Reading the interface of a minibinder against a Bacteroidota Aha1-like protein

The starting design is a 76-residue minibinder that rests its first helix, a strand and nearby loops against a Bacteroidota protein containing an Activator of Hsp90 ATPase homologue 1/2-like C-terminal domain. All structures and outcomes here are computed, with no measured affinities behind them.

Target: MNKTVFTKDLTNKKILVERHFDAPVALVWKTWTDATLLDQWWAPSPWKAKTKSMNFKEGGYWHYCMVGPEGEVAWARLDYDKIRVLISYSAKDAFCDEAGKINKDFPGAYWEVSFSATGTGTKVNVVTSYNSVEELEAMVNMGFQEGFAMAHDNLDELIKTLV

Starting design: DEEELVKRALEYLYKLIPKAIEKAKKGDETKIVIRAYGLYHKKSVRERLVEELSKHPDVESVEIKDAFLYIYLKKN

Here is the predicted structure of the unmutated complex.
Amino acid sequence: MNKTVFTKDLTNKKILVERHFDAPVALVWKTWTDATLLDQWWAPSPWKAKTKSMNFKEGGYWHYCMVGPEGEVAWARLDYDKIRVLISYSAKDAFCDEAGKINKDFPGAYWEVSFSATGTGTKVNVVTSYNSVEELEAMVNMGFQEGFAMAHDNLDELIKTLV
Amino acid sequence: DEEELVKRALEYLYKLIPKAIEKAKKGDETKIVIRAYGLYHKKSVRERLVEELSKHPDVESVEIKDAFLYIYLKKN
């Protein structure tokens, strides 16, 4: 079973994330950029992701919620910055409301996601950048690593159904 | 496991409370707002955090709303 590896870079205020998936780059890329697929893996169990709308292009966005097992709802969005098809993309994450209005009480992170072929599949690297070490440490201490790794395990299971 | 996640989160949050009290003495806001991730999406973990934080002598109340943990501090 592949494992997500996390590295804290306090000097540059980044968290570096690496995970290998047993599938070609094109398939792994699609699972990170297609709303129907993202809905199936993005939320840490037992929550489920539900896309409201997605326009995957530079200047576009992904607007979705995570729905908890007792009907809890948390709205979020990614606002896409740069996209290099099948290679990488960057985006600003944020919590928001159902209308897409960004929640200013929570500072977002900047995401850079890259995909590279390996001999046995695809390596995905995610770099999340923060405005301060304090924001980075809040993410880590409140379970970001555990939640994101759980989502990656969901993606492993999804990929098995697609290959 | 859930117990270790609760312990780590409490150790971290307990460090934030004295800092927030110092900010409140300078006229800043008397609450801590922090994003709850990962296994904190589990009800048992959320309830445990609320329960334990509510016992802190400087804490007025605690709630979780829209994936955020709100810790309201007692006013000086």

The binder's Y12, L13, I34 and Y37 gather on the target's A138 to F144 stretch, while its F68 covers target F95 and F106 and its H41 meets target P44 and W47. Binder R8, R35, K43 and R46 form salt bridges with target E146, D93, E70 and E72, respectively. Each variant builds on the best design so far, and only improvements carry forward.

With R to W at position 8, predicted engagement fades sharply. This first-helix arginine pairs with target E146, whereas the variant cannot be placed reliably. Losing the charge pair, adding a bulky ring, or both could be responsible.

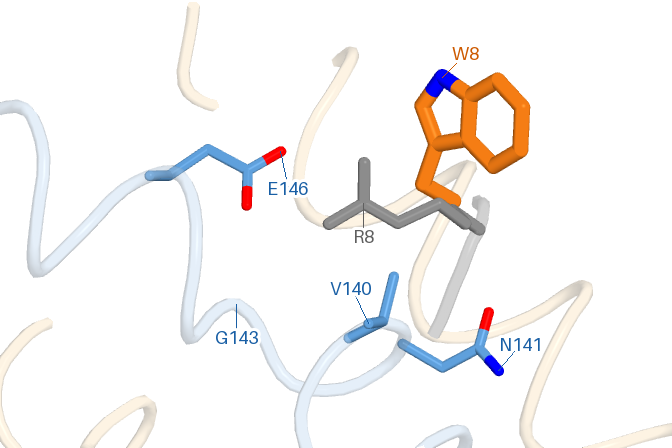
R to W at position 8, overlaid on the earlier pose, with the old side chain gray, the new orange and target V140, N141 and E146 blue. Dashes in these pictures mark polar contacts in a single prediction; the description keeps to bonds found in a majority of the models.

For A to F at position 9, Y to S at 12 and A to Y at 36, modelled binding deteriorates. The small serine keeps target N141 but loses A138, and the new rings only graze the target. Contacts with target E146, G143 and E70 also go, so the damage may be distributed.

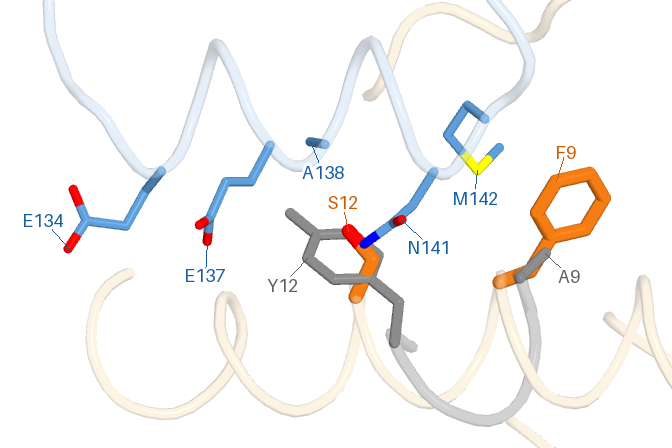
Y to S at position 12 and A to F at 9, near target A138, N141 and M142.

The variant with D to H at position 66 is predicted to perform on a par with the start. Either loop residue just brushes target V73, which may explain the tolerance.

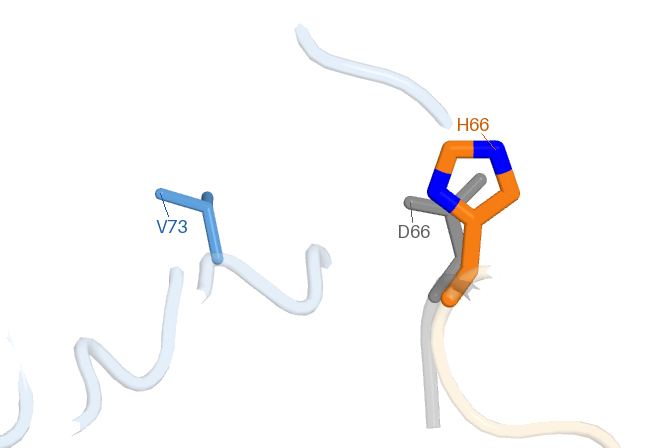
D to H at position 66, beside target V73.

Changing H to W at position 41 makes little difference to expected binding. The larger ring in this loop keeps target W47 and trades P44 for M66, plausibly an even exchange of nonpolar surface.

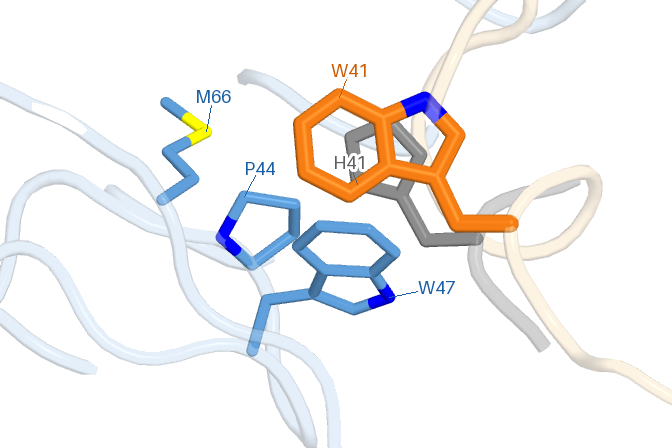
H to W at position 41, with target P44, W47 and M66.

With Y to M at position 12, L to N at 39 and Y to V at 40, predicted engagement weakens. Binder M12 and V40 both settle against target M142, but binder L13 loses that residue and L5 loses target E146. The new packing apparently fails to compensate, though no single mutation can be blamed.

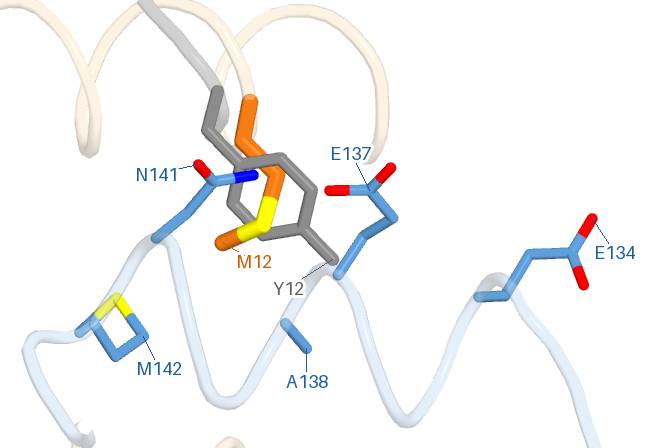
Y to M at position 12, with target A138, N141 and M142.

For R to K at position 35, Y to V at 37 and G to V at 38, computed binding holds steady. The first strand gives up its salt bridge to target D93 and the tyrosine's contacts. In possible compensation, binder K35 reaches target M139, and V38 lies against target G143 and G147, where the lack of side chains leaves room.

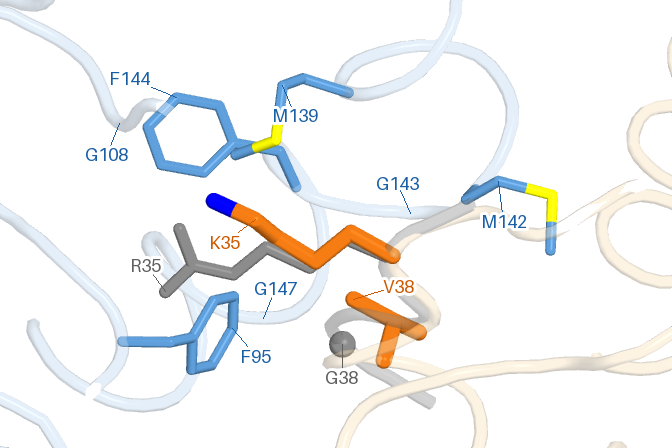
R to K at position 35 and G to V at 38, near target F95, M139, G143 and G147.

The variant with R to M at position 8, Y to I at 12 and D to A at 66 is predicted to perform far worse than the start. No dependable bound arrangement emerges. Removing the charge facing target E146 is a suspect again, though the other mutations may contribute.

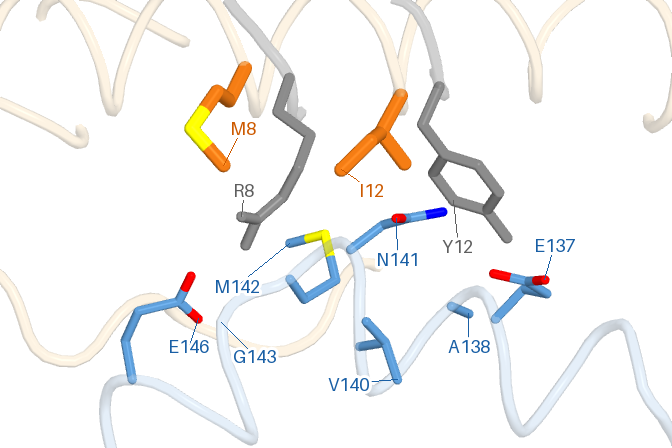
Y to I at position 12 and R to M at 8, near target A138, N141 and E146.

Changing K to H at position 43 leaves expected binding about the same. This second-helix residue still lies against target E70, and a hydrogen bond seems an adequate substitute for the salt bridge.

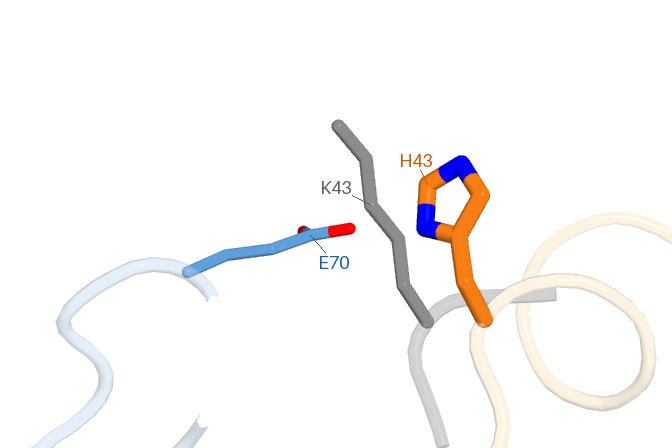
K to H at position 43, beside target E70.

With R to L at position 8, R to S at 35 and K to R at 42, modelled engagement fades. The salt bridges to target E146 and D93 disappear, and the new arginine only skims E146. Binder Y37 also moves from target M139 and F144 to P44 and M66. A complex can evidently be modelled without binder R8, but here it is a poorer one.

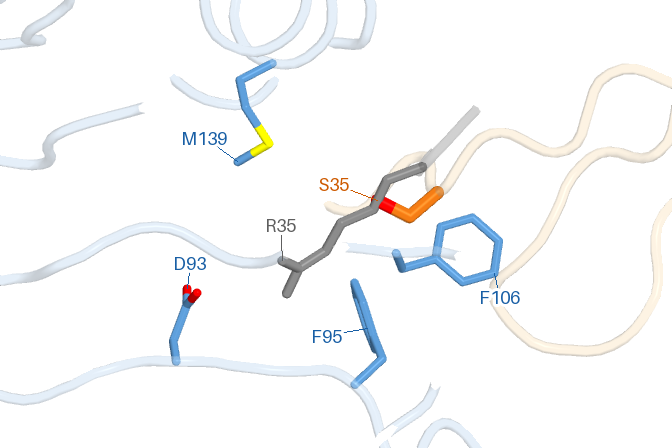
R to S at position 35, with target D93, F95 and F106.

For H to M at position 41, predicted binding improves. Methionine keeps target W47 and lets go of P44, while binder Y12 and Y37 gain packing against target M142. A flexible, nonpolar chain may suit the tryptophan and let its neighbors settle, outweighing lost contacts that include the salt bridge to target D93. This becomes the best design so far, and M41 carries forward.

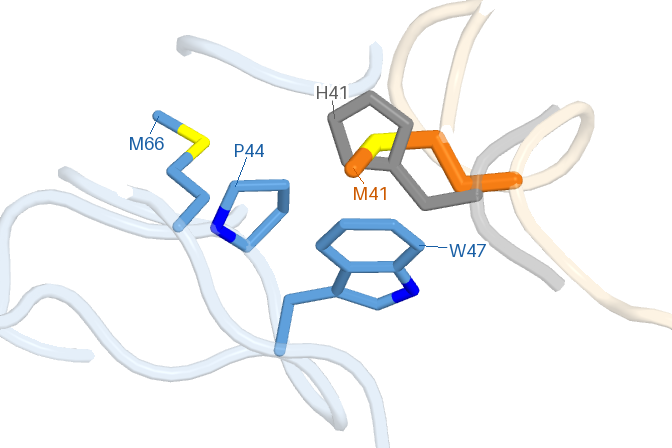
H to M at position 41, with target P44, W47 and M66.

The variant with L to I at position 39 is predicted to perform worse than the M41 design. Leucine has no lasting target contact, while isoleucine presses against target E146. A greasy group beside that carboxylate may be unfavorable in this pose, or branching near the backbone may strain the loop.

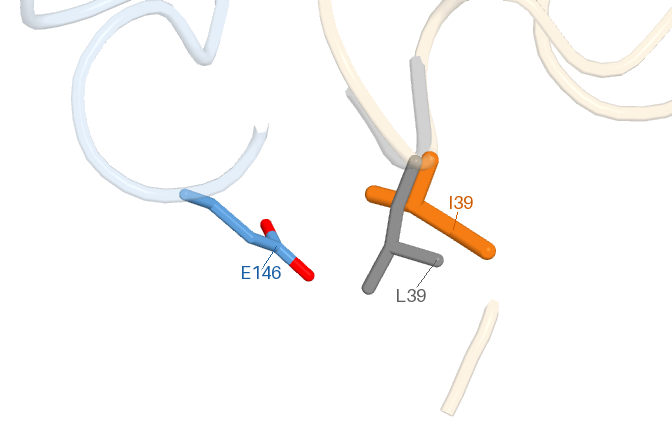
L to I at position 39, beside target E146.

Combining Y to R at position 14, T to S at 30 and Y to V at 37 gives a weaker predicted binder. Positions 14 and 30 make no persistent target contact. Valine keeps the backbone hydrogen bond to target M142 but loses the tyrosine's packing on F95 and M142, a plausible but unisolated cause.

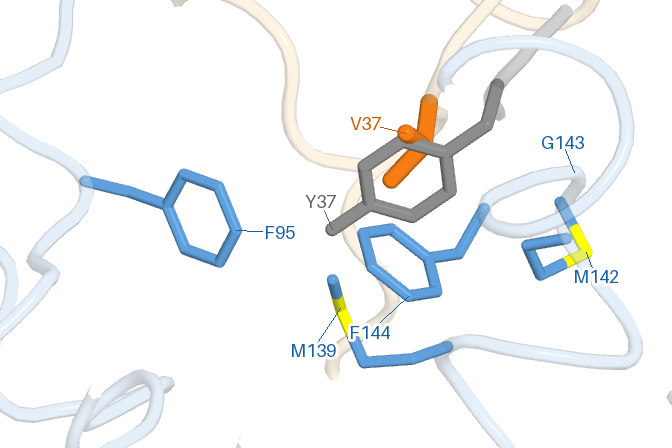
Y to V at position 37, with target F95, M139, M142 and F144.

With M to L at position 41, predicted engagement remains steady. Leucine also rests on target W47, suggesting that a similarly sized nonpolar chain can do the same job. The design keeps methionine.

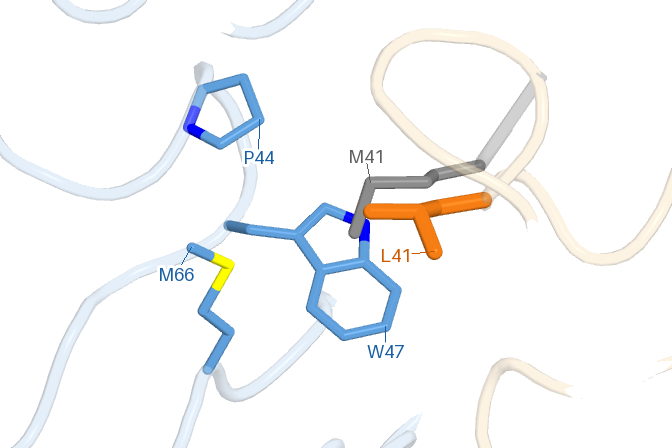
M to L at position 41, with target P44, W47 and M66.

For I to V at position 34, Y to I at 37 and D to R at 66, computed binding deteriorates. The shorter V34 scarcely reaches target M142, and binder I37 loses the tyrosine's broad packing and backbone hydrogen bond. Arginine also forfeits the hydrogen bond that binder D66 makes to the target's V73 backbone in the M41 design. Any of these losses could matter.

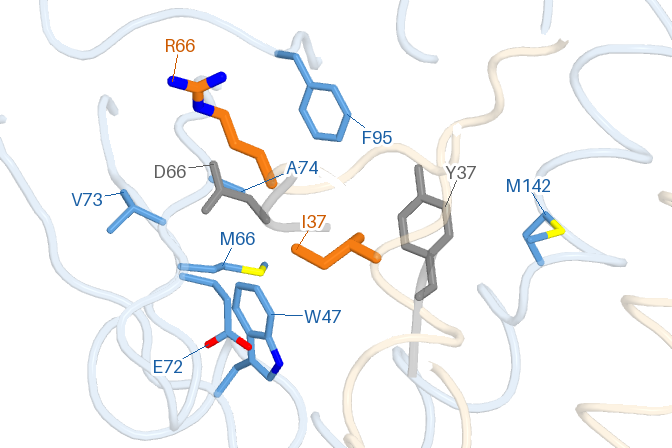
Y to I at position 37 and D to R at 66, near target V73, A74, F95 and M142.

The variant with M to K at position 41 is expected to perform worse than the best design so far. Lysine still lies on target W47 and the first helix even gains contacts, so contacts alone don't explain the drop. Since histidine, tryptophan, methionine and leucine are tolerated, placing a full charge on this nonpolar patch may be the cost.

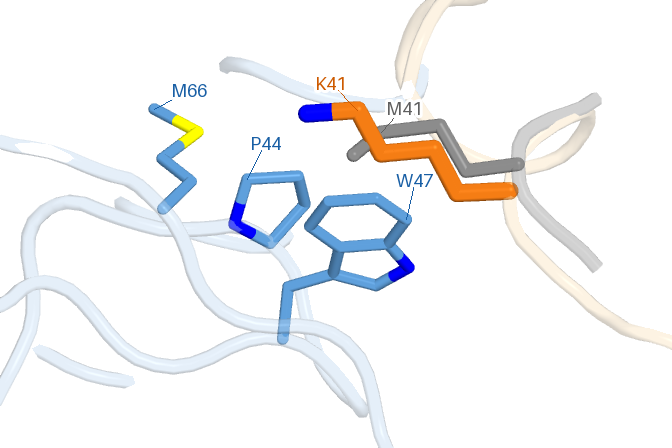
M to K at position 41, with target P44, W47 and M66.

Combining R to A at position 8, Y to R at 12 and Y to Q at 40 gives a far weaker predicted binder, with no trustworthy placement. The replaced residues supply the salt bridge to target E146 and aromatic packing around target M142, so both kinds of support probably go together.

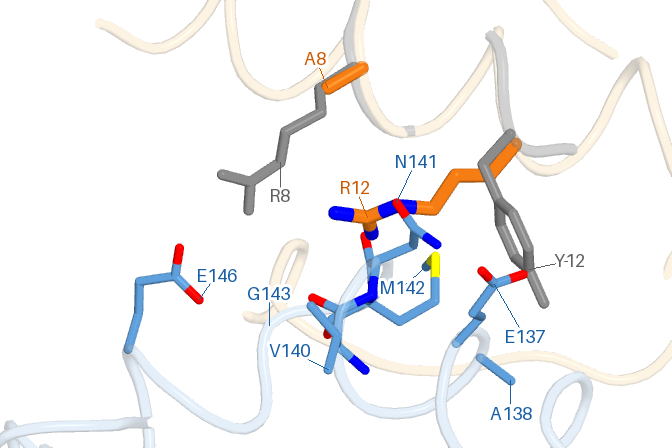
Y to R at position 12 and R to A at 8, overlaid on the earlier pose near target A138, N141, M142 and E146.

With L to W at position 49, modelled engagement declines. Tryptophan reaches from the second helix onto target M142, which leucine hardly meets, but binder Y40 loses target M142 and G143. The large ring may displace a better-fitting neighbor.

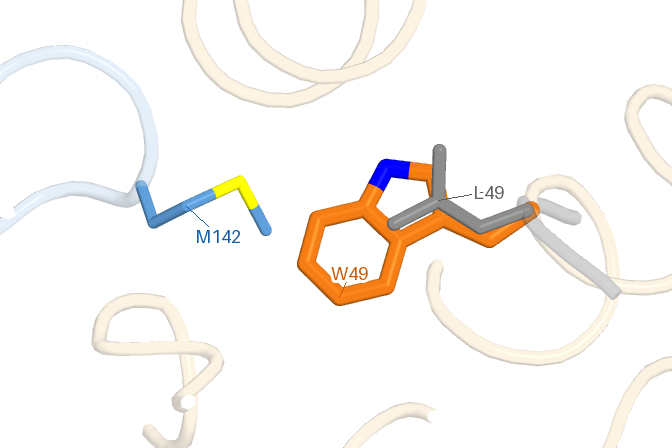
L to W at position 49, beside target M142.

For Y to V at position 37, G to V at 38 and L to I at 39, predicted binding improves greatly, and all three carry forward. The binder shifts on the target. Its V37 sits on target F95 and F106, away from the tyrosine's site around M139 to F144, while its V38 only grazes target M142. Binder I39, unlike the leucine, lies against target W47 and M66, and its backbone hydrogen-bonds to W47. Binder R8 adds contacts with target V140 and N141.

Each of these mutations appears earlier in a neutral or poorer variant, so the gain seems to depend on context. Three consecutive beta-branched residues may favor an extended backbone that fits the new pose.

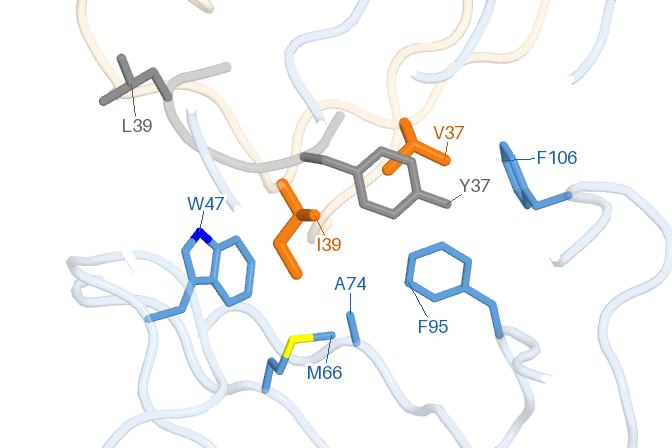
Y to V at position 37 and L to I at 39, with the old binder overlaid on the new pose near target W47, M66, F95 and F106.

That variant is the best overall, carrying V37, V38, I39 and M41. Its interface is confidently modelled, and it is predicted to bind far better than the start.

Final design: DEEELVKRALEYLYKLIPKAIEKAKKGDETKIVIRAVVIYMKKSVRERLVEELSKHPDVESVEIKDAFLYIYLKKN

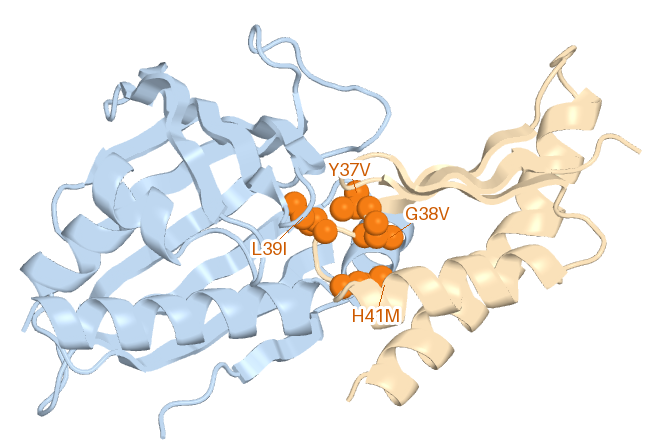
The final complex, with the target pale blue, the binder pale orange and side chains that differ from the start as orange spheres.

The predictions favor nonpolar coverage of three target patches. Binder Y12, L13, A36 and M41 surround target M142, with binder Y40 alongside on target M139 and F144. Binder V37 and F68 cover target F95 and F106, and binder I39 covers target W47 and M66. The branched residues at 37 to 39 are favored as a set, and methionine or leucine suits position 41, although leucine is tested only in the earlier pose.

Around that core, the models favor arginine at 8 facing target E146, and retain arginine at 35 facing target D105 and a hydrogen-bond donor at 43 facing target E70. They disfavor replacing binder R8, putting lysine at 41 or tryptophan at 49, and installing isoleucine at 39 without its neighboring changes.